The target was a DUF4258 domain-containing protein from Clostridia, possibly one domain of a longer chain.

Target sequence: MNQHGEYISLKVRFTFHAKKQMIERGIPEELVREAITNPGQVISQKTDISIFQILYRKDEKDYLLCVVARLQGELWLILTVYKTSKIKKYWGDHF

Starting binder, a nanobody: QVQLVESGGGLVQAGGTLKLSCAASGSDAVIDPMAWYRQAPGKQRELVASINIIGSTNYADSVKGRFTISKDNAENTLYLRMNSLKPEDTAVYYCKADVIDEYYDYPYWGQGTQVTVSS

Predicted starting complex, target first:
């Protein structure tokens, strides 16, 4: 159980790759944490790997954020992140 | 450690079709992205196509519309279906897999498979 009530920020860790992608693609850490805590959809890739999807708006344009994470005990290890405006192409492909 | 084994190459007449496979084994690591590269004699290795874990693809202009990259995430197997082959597609085709580690990214390469397209 999280000891800070409802936050999962203490239960999220980032790989080097994920941090690099977040910088290159202009994805703030708070948005990644929001995707984990309040996703629009979650797609299971493997037993321990999930893609967390959240829709968001920036500069008058809608985007899909995909956060790829591995569950390690009670911790989500963020493996990589993707941002795309091609929402229909990637939203719901695996529902 | 990841091992990549390509197969499916061979000799084919122009206009023909080949399907390349690349099986990834030896690790429970997350691989993202995977790609096909090719190298013709006397030329630099060039990207042919890539695919990432969410299914986003990228193709070299020279193969767009003729080649299709796909991936079986459950089997960690990468495919390249090559239609309408041309003599200029003749090359050694290499599978590349980028392994995500907690502290570093690092690529693995296969040994390559020869594709030869005769006129």
């Amino acid at each position: 159980m999280n000891q800070h009530g409802e936050y999962i920020s203490l239960k999220v860790r980032f790989t080097f790759h994920a941090k690099k992608q977040m910088i290159e693609r202009g994805i703030p850490e708070e948005l990644v944490r929001e995707a984990i805590t309040n996703p629009g959809q979650v797609i299971s890739q493997k037993t321990d790997i999930s893609i967390f999807q959240i829709l968001y708006r920036k500069d008058e344009k809608d985007y899909l954020l995909c956060v790829v994470a591995r569950l390690q005990g009670e911790l989500w290890l963020i493996l990589t992140v993707y941002k795309t405006s091609k929402i229909k192409k990637y939203w719901g492909d695996h529902f | 450690q990841v091992q990549l084994v390509e197969s499916g190459g061979g000799l084919v007449q122009a206009g023909g079709t080949l399907k390349l496979s690349c099986a990834a084994s030896g690790s429970d690591a997350v691989i993202d992205p995977m790609a096909w590269y090719r190298q013709a004699p006397g030329k630099q290795r060039e990207l042919v196509a890539s695919i990432n874990i969410i299914g986003s693809t990228n193709y070299a202009d020279s193969v767009k519309g003729r080649f299709t990259i796909s991936k079986d995430n459950a089997e960690n197997t990468l495919y390249l279906r090559m239609n309408s082959l041309k003599p200029e597609d003749t090359a050694v085709y290499y599978c590349k897999a980028d392994v995500i580690d907690e502290y570093y990214d690092y690529p693995y390469w296969g040994q390559g498979t020869q594709v030869t397209v005769s006129s």

Every structure and every binding outcome below was computed; none was checked against a laboratory measurement.

### Mutant 1: D32I, S56R, Y104D

In simulations of the complex with the target, the D32I/S56R/Y104D variant was predicted to bind far less favorably than the parent sequence, which was kept. In the parent, D32 (CDR1) hydrogen-bonded to the target's Y82, and S56 (CDR2) hydrogen-bonded to and packed against the target's Y90. Y104 (CDR3) had no steady partner. The mutant gave no placement reliable enough to read contacts from. One possible factor was that isoleucine cannot replace the hydrogen bond of D32, but the three substitutions were not separated.

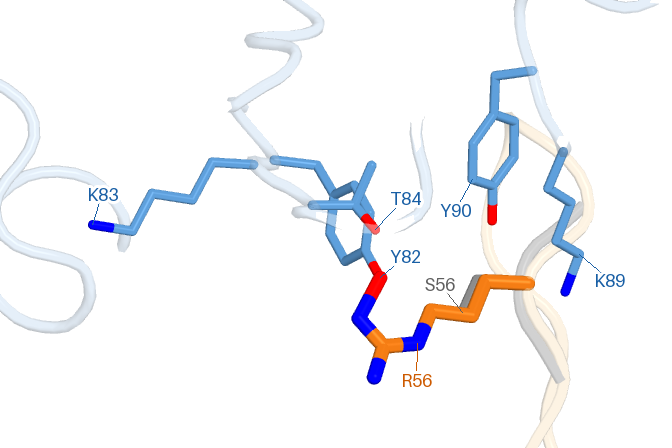
Close-up of S56R, with the old side chain in gray, the new one in orange and target residues Y82, K83, T84, K89 and Y90 in blue. Each close-up shows one of several predicted models, with close polar atoms joined by dashes; the description keeps to bonds found in a majority of the models.

### Mutant 2: V30Y, D32R, I53M

Of the two, the parent sequence and the V30Y/D32R/I53M variant, the better binder of the target was predicted to be the parent, by a wide margin. It stayed in place. Its V30 (CDR1) packed on the target's I49 and L79, its D32 hydrogen-bonded to Y82, and its I53 (CDR2) lay against V68. No trustworthy pose came out for the mutant, so its new contacts were unknown. The reversal of charge at position 32 may have hurt, though either of the other substitutions could have contributed.

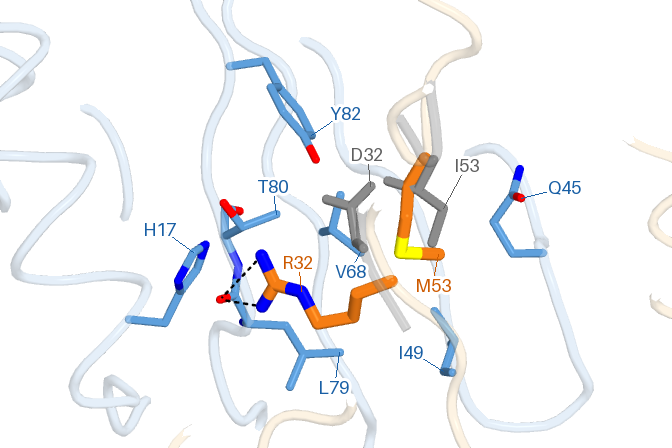
Close-up of I53M and D32R, with target residues H17, Q45, I49, V68, L79, T80 and Y82.

### Mutant 3: D32Q, I54F, I100M

D32Q, I54F and I100M, applied together to this binder, were predicted to yield a looser binder of the target, and the parent sequence was retained. The binder settled in a different pose, so the contacts changed wholesale. Q32 only grazed the target's Y82, where D32 had hydrogen-bonded. I54 (CDR2) had packed on I51, C66 and Y82; F54 lay instead on I43, Y90, W91 and G92. In CDR3, I100 had packed on H17 and L79, while M100 met C66, Y82, T84 and Y90. The bulk of phenylalanine may have helped displace the binder, but the trial could not single it out.

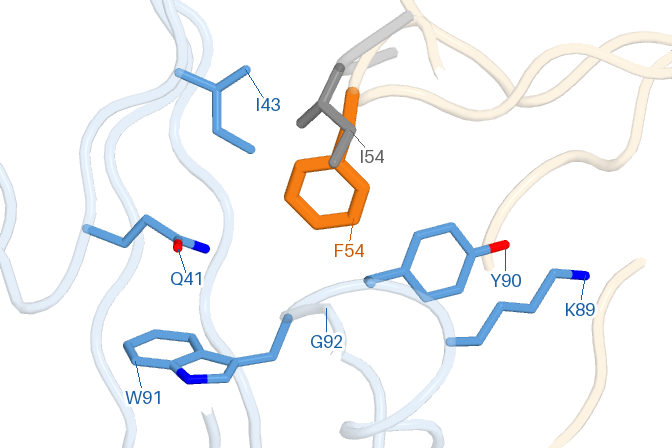
Close-up of I54F, the old binder laid onto the new pose, with target residues Q41, I43, K89, Y90, W91 and G92.

### Mutant 4: E102H, D105W

E102H with D105W / the target: predicted unfavorable. The parent sequence was kept. Both substitutions were in CDR3. E102 had formed a salt bridge with the target's R13, paired backbone to backbone with F16 and packed on L77; H102 made only glancing contact with T15, Q72 and L77. D105 had hydrogen-bonded to H17, packed on it and formed a salt bridge with K20, whereas W105 kept only the packing. S56 also lost its packing on Y90. The removal of two acids facing basic target residues was a plausible reason for the loss.

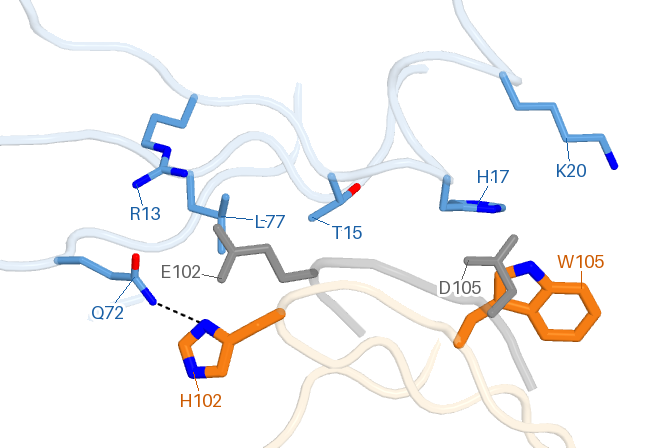
Close-up of E102H and D105W, with target residues R13, T15, H17, K20, Q72 and L77.

### Mutant 5: D28Y, S56M

Variant D28Y/S56M -> predicted affinity gain. Both substitutions were carried forward. In CDR1, D28 had made a hydrogen bond to the target's R70 through its backbone; Y28 lost it and merely brushed K46. In CDR2, S56 had hydrogen-bonded to Y90 and packed on it, whereas M56 gave up the hydrogen bond and packed on both Y82 and Y90. The larger, greasier methionine suited these two aromatic residues, which may account for the gain, although the pair was never split.

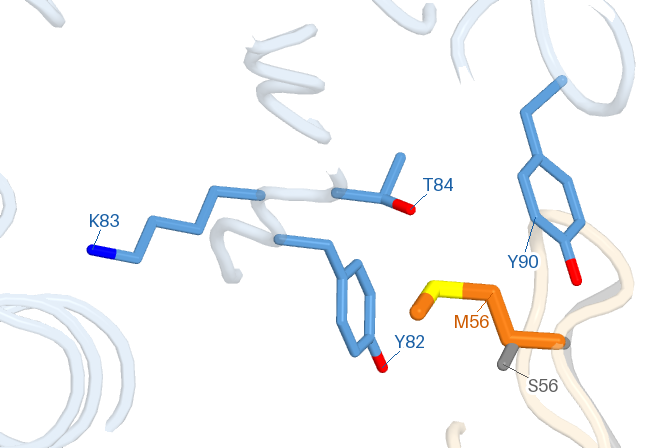
Close-up of S56M, with target residues Y82, K83, T84 and Y90.

### Mutant 6: Y28D, Y103D, D105S

[Y28D, Y103D, D105S] binding outlook: likely positive. All three substitutions entered the parent sequence, the first restoring the original D28 and its backbone hydrogen bond to the target's R70. In CDR3, Y103 had hardly met R13 and F16; D103 formed a salt bridge with R13 and paired through its backbone with F16 and H17. S105 gave up the hydrogen bond of D105 to H17 but still packed there. Elsewhere, I53 gained packing on I51, E102 a hydrogen bond to Q72, and Y104 packing on F16. The new acid opposite a basic arginine was the likeliest contributor, though not a proven one.

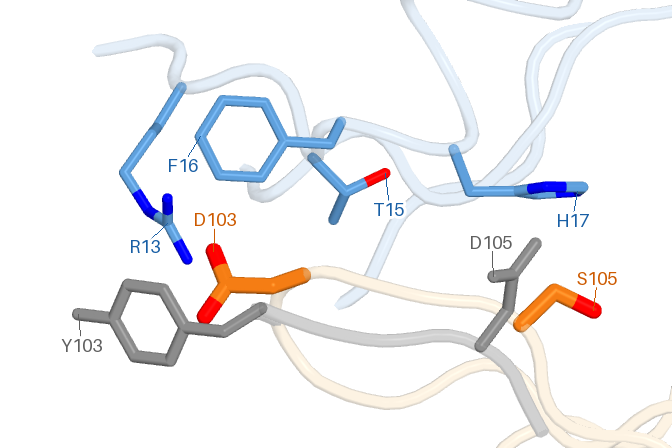
Close-up of Y103D and D105S, with target residues R13, T15, F16 and H17.

### Mutant 7: N52Q, M56E, D103N

In simulations of the complex with the target, the N52Q/M56E/D103N variant was predicted to bind far less favorably than the parent sequence, which remained the reference. Q52 (CDR2) packed on the target's Y82 just as N52 had. E56 exchanged methionine's packing on Y82 and Y90 for salt bridges with K86 and K89 and hydrogen bonds to Y90. N103 kept the backbone pairing with F16 and H17 and packed on F16, but lost the salt bridge with R13. Asparagine carries no charge to offer that arginine, a plausible part of the loss; the new lysine contacts evidently did not compensate.

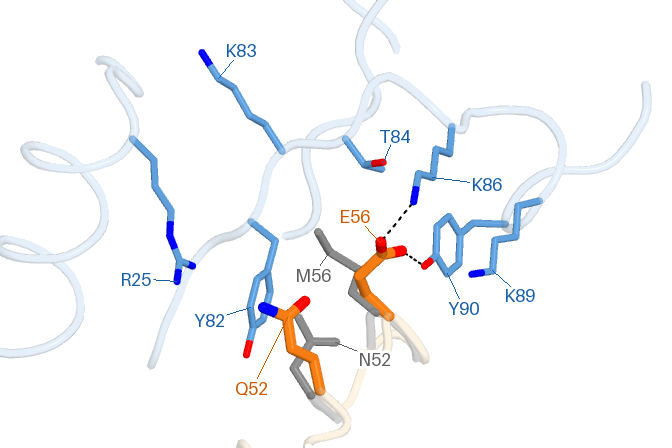
Close-up of M56E and N52Q, with target residues R25, Y82, K83, T84, K86, K89 and Y90.

### Mutant 8: D32N

Of the two, the parent sequence and the D32N variant, the better binder of the target was predicted to be the parent, and the gap was large. D32 stayed. Here the substitution stood alone, so the loss belonged to it. D32 had hydrogen-bonded to the target's Y82 and packed on it; N32 kept the hydrogen bond but not the packing, and I53 lost its packing on I51. Asparagine is close to aspartate in size but uncharged, so the missing negative charge may have mattered. The modest change in contacts did not fully explain so large a drop.

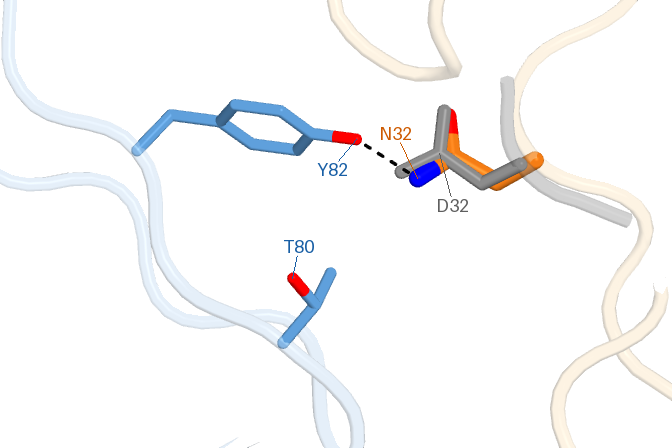
Close-up of D32N, with target residues T80 and Y82.

### Mutant 9: A29Y, D32M, S105T

A29Y, D32M and S105T, applied together to this binder, were predicted to yield a much looser binder of the target. None was adopted. A29 (CDR1) had only skimmed the target's K46 and R70, and Y29 found no steady partner. M32 lost both the hydrogen bond to Y82 and the packing on it. T105 hardly met H17, where S105 had packed. I100 gained packing on T15 and E102 a backbone pairing with F16, but E102 lost its hydrogen bond to Q72 and D103 its backbone pairing with F16 and H17. Methionine's inability to replace aspartate's polar contact was one likely factor among several.

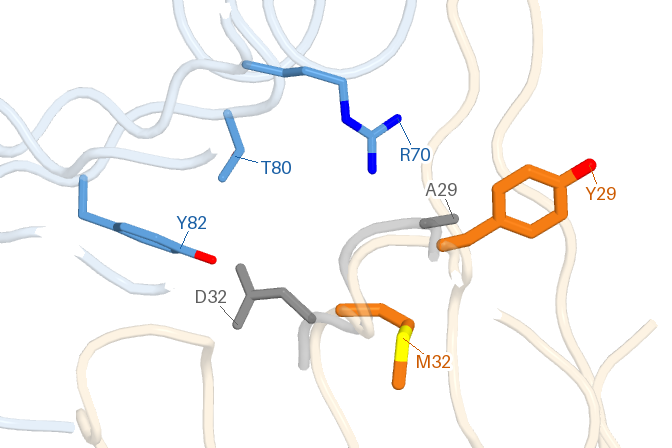
Close-up of D32M and A29Y, with target residues R70, T80 and Y82.

### Mutant 10: N52L

N52L / the target: predicted unfavorable. The parent sequence kept N52. Both N52 and L52 packed on the target's Y82, so the direct contact looked unchanged. The visible difference was next door, where M56 gave up packing on Y82 and took up T84. Leucine is greasy where asparagine is polar, which may have suited this spot less well, but the contacts offered only a thin explanation.

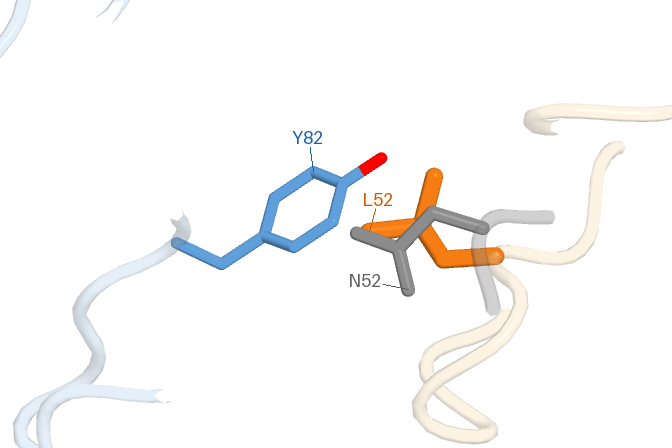
Close-up of N52L, with target residue Y82.

### Mutant 11: N52D, Y104R, S105G

Variant N52D/Y104R/S105G -> predicted affinity loss, a large one. The parent sequence was unchanged. D52 still packed on the target's Y82. In CDR3, however, Y104 had packed on F16 and S105 on H17, and neither R104 nor G105 kept a steady contact. M56 gained packing on T84, while I53 lost I51 and D103 lost its backbone pairing with H17. Replacing aromatic tyrosine with charged arginine may have cost the contact with F16, though the combination left the blame shared.

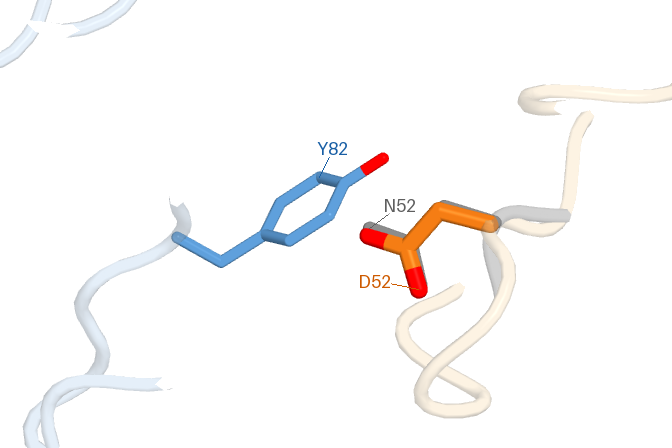
Close-up of N52D, with target residue Y82.

### Mutant 12: D32F, M56V, D101Y

[D32F, M56V, D101Y] binding outlook: likely negative, and strongly so. The parent sequence was retained. Its D32 hydrogen-bonded to the target's Y82 and packed on it, its M56 packed on Y82 and Y90, and its D101 (CDR3) only skimmed T15 and L79. The mutant's pose was too uncertain to interpret. Phenylalanine cannot supply aspartate's charge or hydrogen bond, a possible cause, but the other two substitutions could not be excluded.

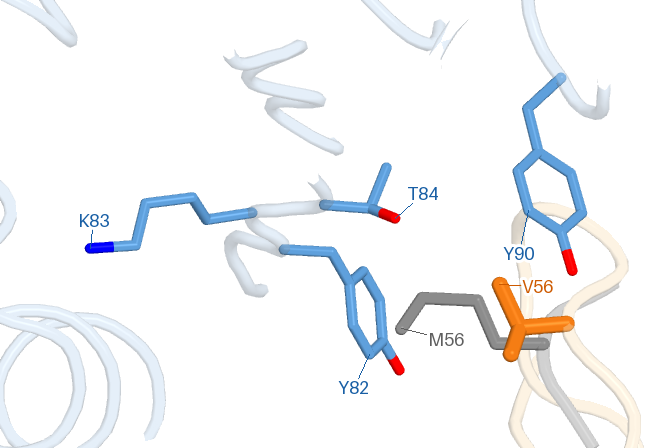
Close-up of M56V, with target residues Y82, K83, T84 and Y90.

### Mutant 13: E102G

In simulations of the complex with the target, the E102G variant was predicted to bind more favorably than the parent sequence, and G102 was carried forward. This gain could be assigned to a single substitution. E102 had hydrogen-bonded to the target's R13 through its backbone, hydrogen-bonded to Q72 and packed on L77; G102 merely touched T15. Its neighbor D103 gained a side-chain hydrogen bond to the backbone of F16. Glycine's small size may have let D103 settle better, but the contacts alone would not have foretold an improvement.

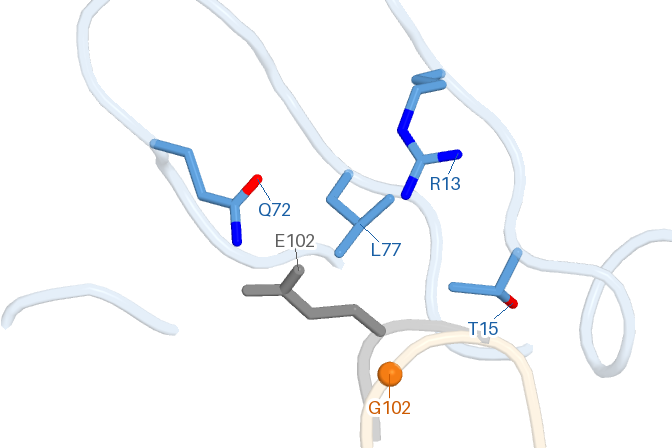
Close-up of E102G, with target residues R13, T15, Q72 and L77.

### Mutant 14: D32A, M56I, D103S

Of the two, the parent sequence and the D32A/M56I/D103S variant, the better binder of the target was predicted to be the parent, by a wide margin. No substitution was kept. The parent's D32 hydrogen-bonded to the target's Y82 and packed on it, its M56 packed on Y82 and Y90, and its D103 held R13 by a salt bridge and F16 and H17 by hydrogen bonds. The mutant yielded no dependable pose. Alanine and serine both removed a negative charge, which may have weakened the interface, with the share of each unknown.

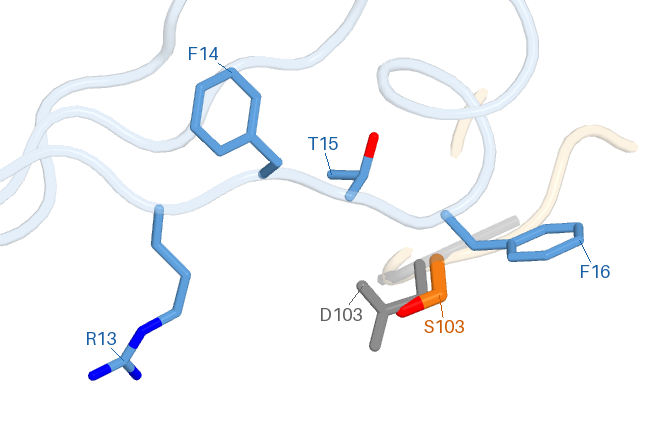
Close-up of D103S, with target residues R13, F14, T15 and F16.

### Mutant 15: A29L, P33V, I54V

A29L, P33V and I54V, applied together to this binder, were predicted to yield a tighter binder of the target. All three were carried forward. In CDR1, L29 gained a backbone hydrogen bond to the target's K46, and V33 lightly touched Y82 where P33 had met nothing. V54 kept I54's packing on I51, C66 and Y82 but dropped F95. D28 exchanged its backbone hydrogen bond to R70 for a salt bridge, while D32 added a hydrogen bond to H17 and packing on T80 but lost its packing on Y82. V30 let go of L79. The added polar contacts in CDR1 may explain the gain, but no single substitution could claim it.

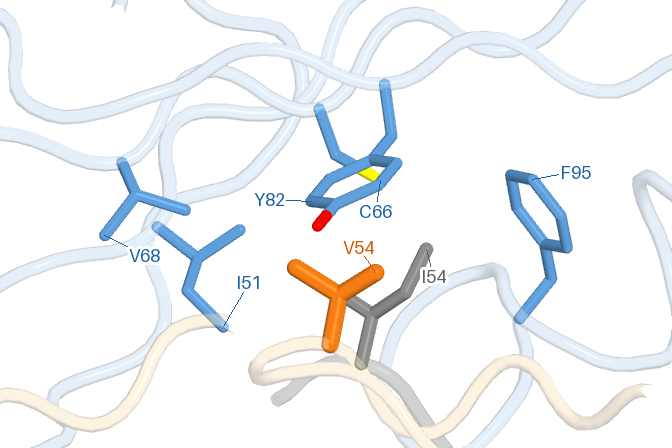
Close-up of I54V, with target residues I51, C66, V68, Y82 and F95.

### Mutant 16: D28Q

D28Q / the target: no predicted effect worth noting. The parent sequence kept D28. Its salt bridge with the target's R70 was reduced to a passing touch by the uncharged Q28, yet the predicted outcome hardly moved. That charge pair probably contributed little overall.

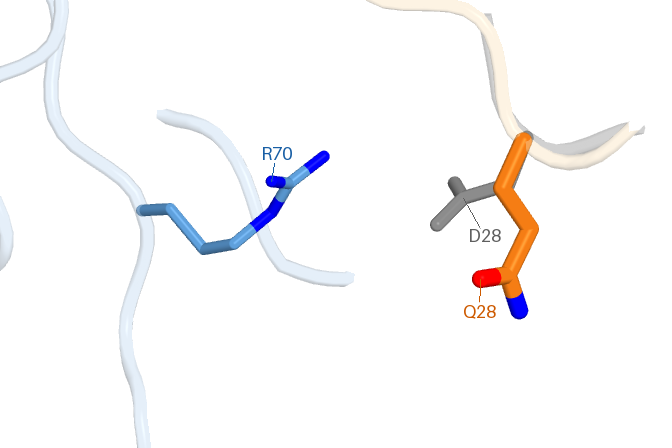
Close-up of D28Q, with target residue R70.

### Mutant 17: L29I, D32W, S105E

Variant L29I/D32W/S105E -> predicted affinity loss, a large one. The parent sequence was left alone. Its L29 made a backbone hydrogen bond to the target's K46, its D32 hydrogen-bonded to H17 and Y82 and packed on T80, and its S105 packed on H17. No pose of the mutant could be trusted. Bulky, uncharged tryptophan was a poor stand-in for aspartate and may have disturbed the fit, although the substitutions were tested only together.

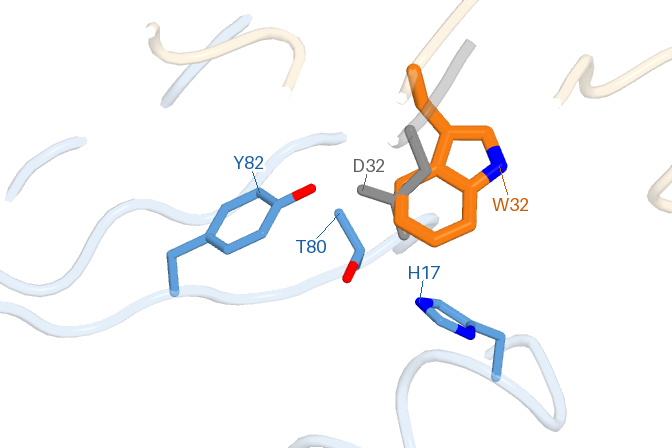
Close-up of D32W, with target residues H17, T80 and Y82.

### Mutant 18: M56D

[M56D] binding outlook: likely negative. M56 was retained. It had packed on the target's Y82, T84 and Y90; D56 kept only a hydrogen bond to Y90. A small, charged side chain cannot replace methionine's greasy packing, the probable reason for this isolated loss.

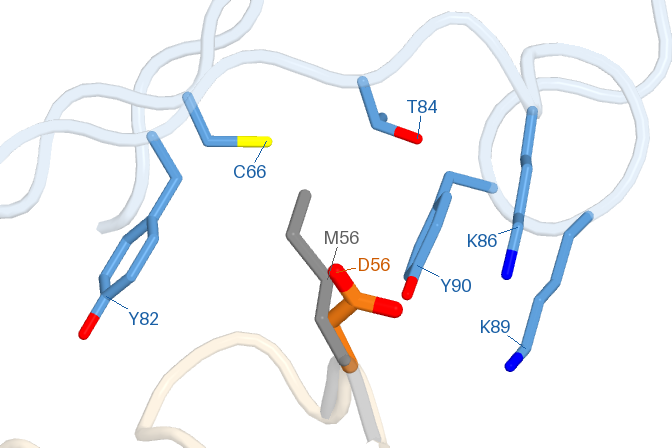
Close-up of M56D, with target residues C66, Y82, T84, K86, K89 and Y90.

### Final sequence

The overall best was the parent sequence left after mutant 18, first reached with mutant 15. It was predicted to bind far better than the starting binder, from which it differed by A29L, P33V, I54V, S56M, E102G, Y103D and D105S.

Final binder: QVQLVESGGGLVQAGGTLKLSCAASGSDLVIDVMAWYRQAPGKQRELVASINIVGMTNYADSVKGRFTISKDNAENTLYLRMNSLKPEDTAVYYCKADVIDGDYSYPYWGQGTQVTVSS

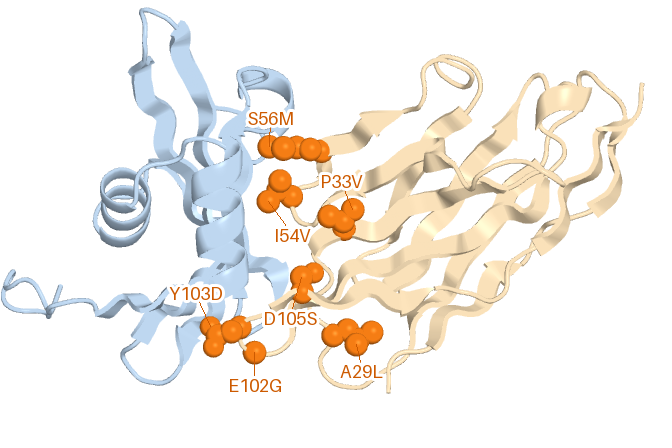
The whole final complex, with the target in pale blue, the binder in pale orange and the side chains that differ from the start as orange spheres.

### What this target favors in a binder

The predictions favored an aspartate at binder position 32, near the target's H17, T80 and Y82. All eight replacements tried there were predicted to be worse, and asparagine was so on its own, so neither a neutral polar group nor a greasy one looked adequate.

At position 56, they favored methionine, which packed across the target's Y82, T84 and Y90. Aspartate alone was predicted to be worse. Glutamate, valine and isoleucine appeared only in losing combinations, so the case against them is weaker.

At position 103, an acid suited the target's basic R13 and also reached F16. Asparagine and serine there accompanied large predicted losses, though never alone. Glycine at 102 was favored over glutamate by a direct comparison, while a small serine at 105, against H17, was supported only in combination.

Asparagine at 52 was preferred to leucine directly; glutamine and aspartate there failed only in company. Compact, greasy side chains at 30, 53, 54 and 100 covered the target's I49, I51, C66, V68 and L79. Valine at 54 came with a gain and phenylalanine with a shifted pose, which hints against bulk there. Tyrosine at 104 packed on F16, and charged replacements appeared only in losing sets.

Position 28 looked forgiving, since glutamine matched aspartate. Leucine at 29 and valine at 33 arrived with a gain but remain unproven individually. Above all, the predictions advise against removing the acid at 32 or giving up the greasy contact at 56 and, less firmly, against losing the acid at 103.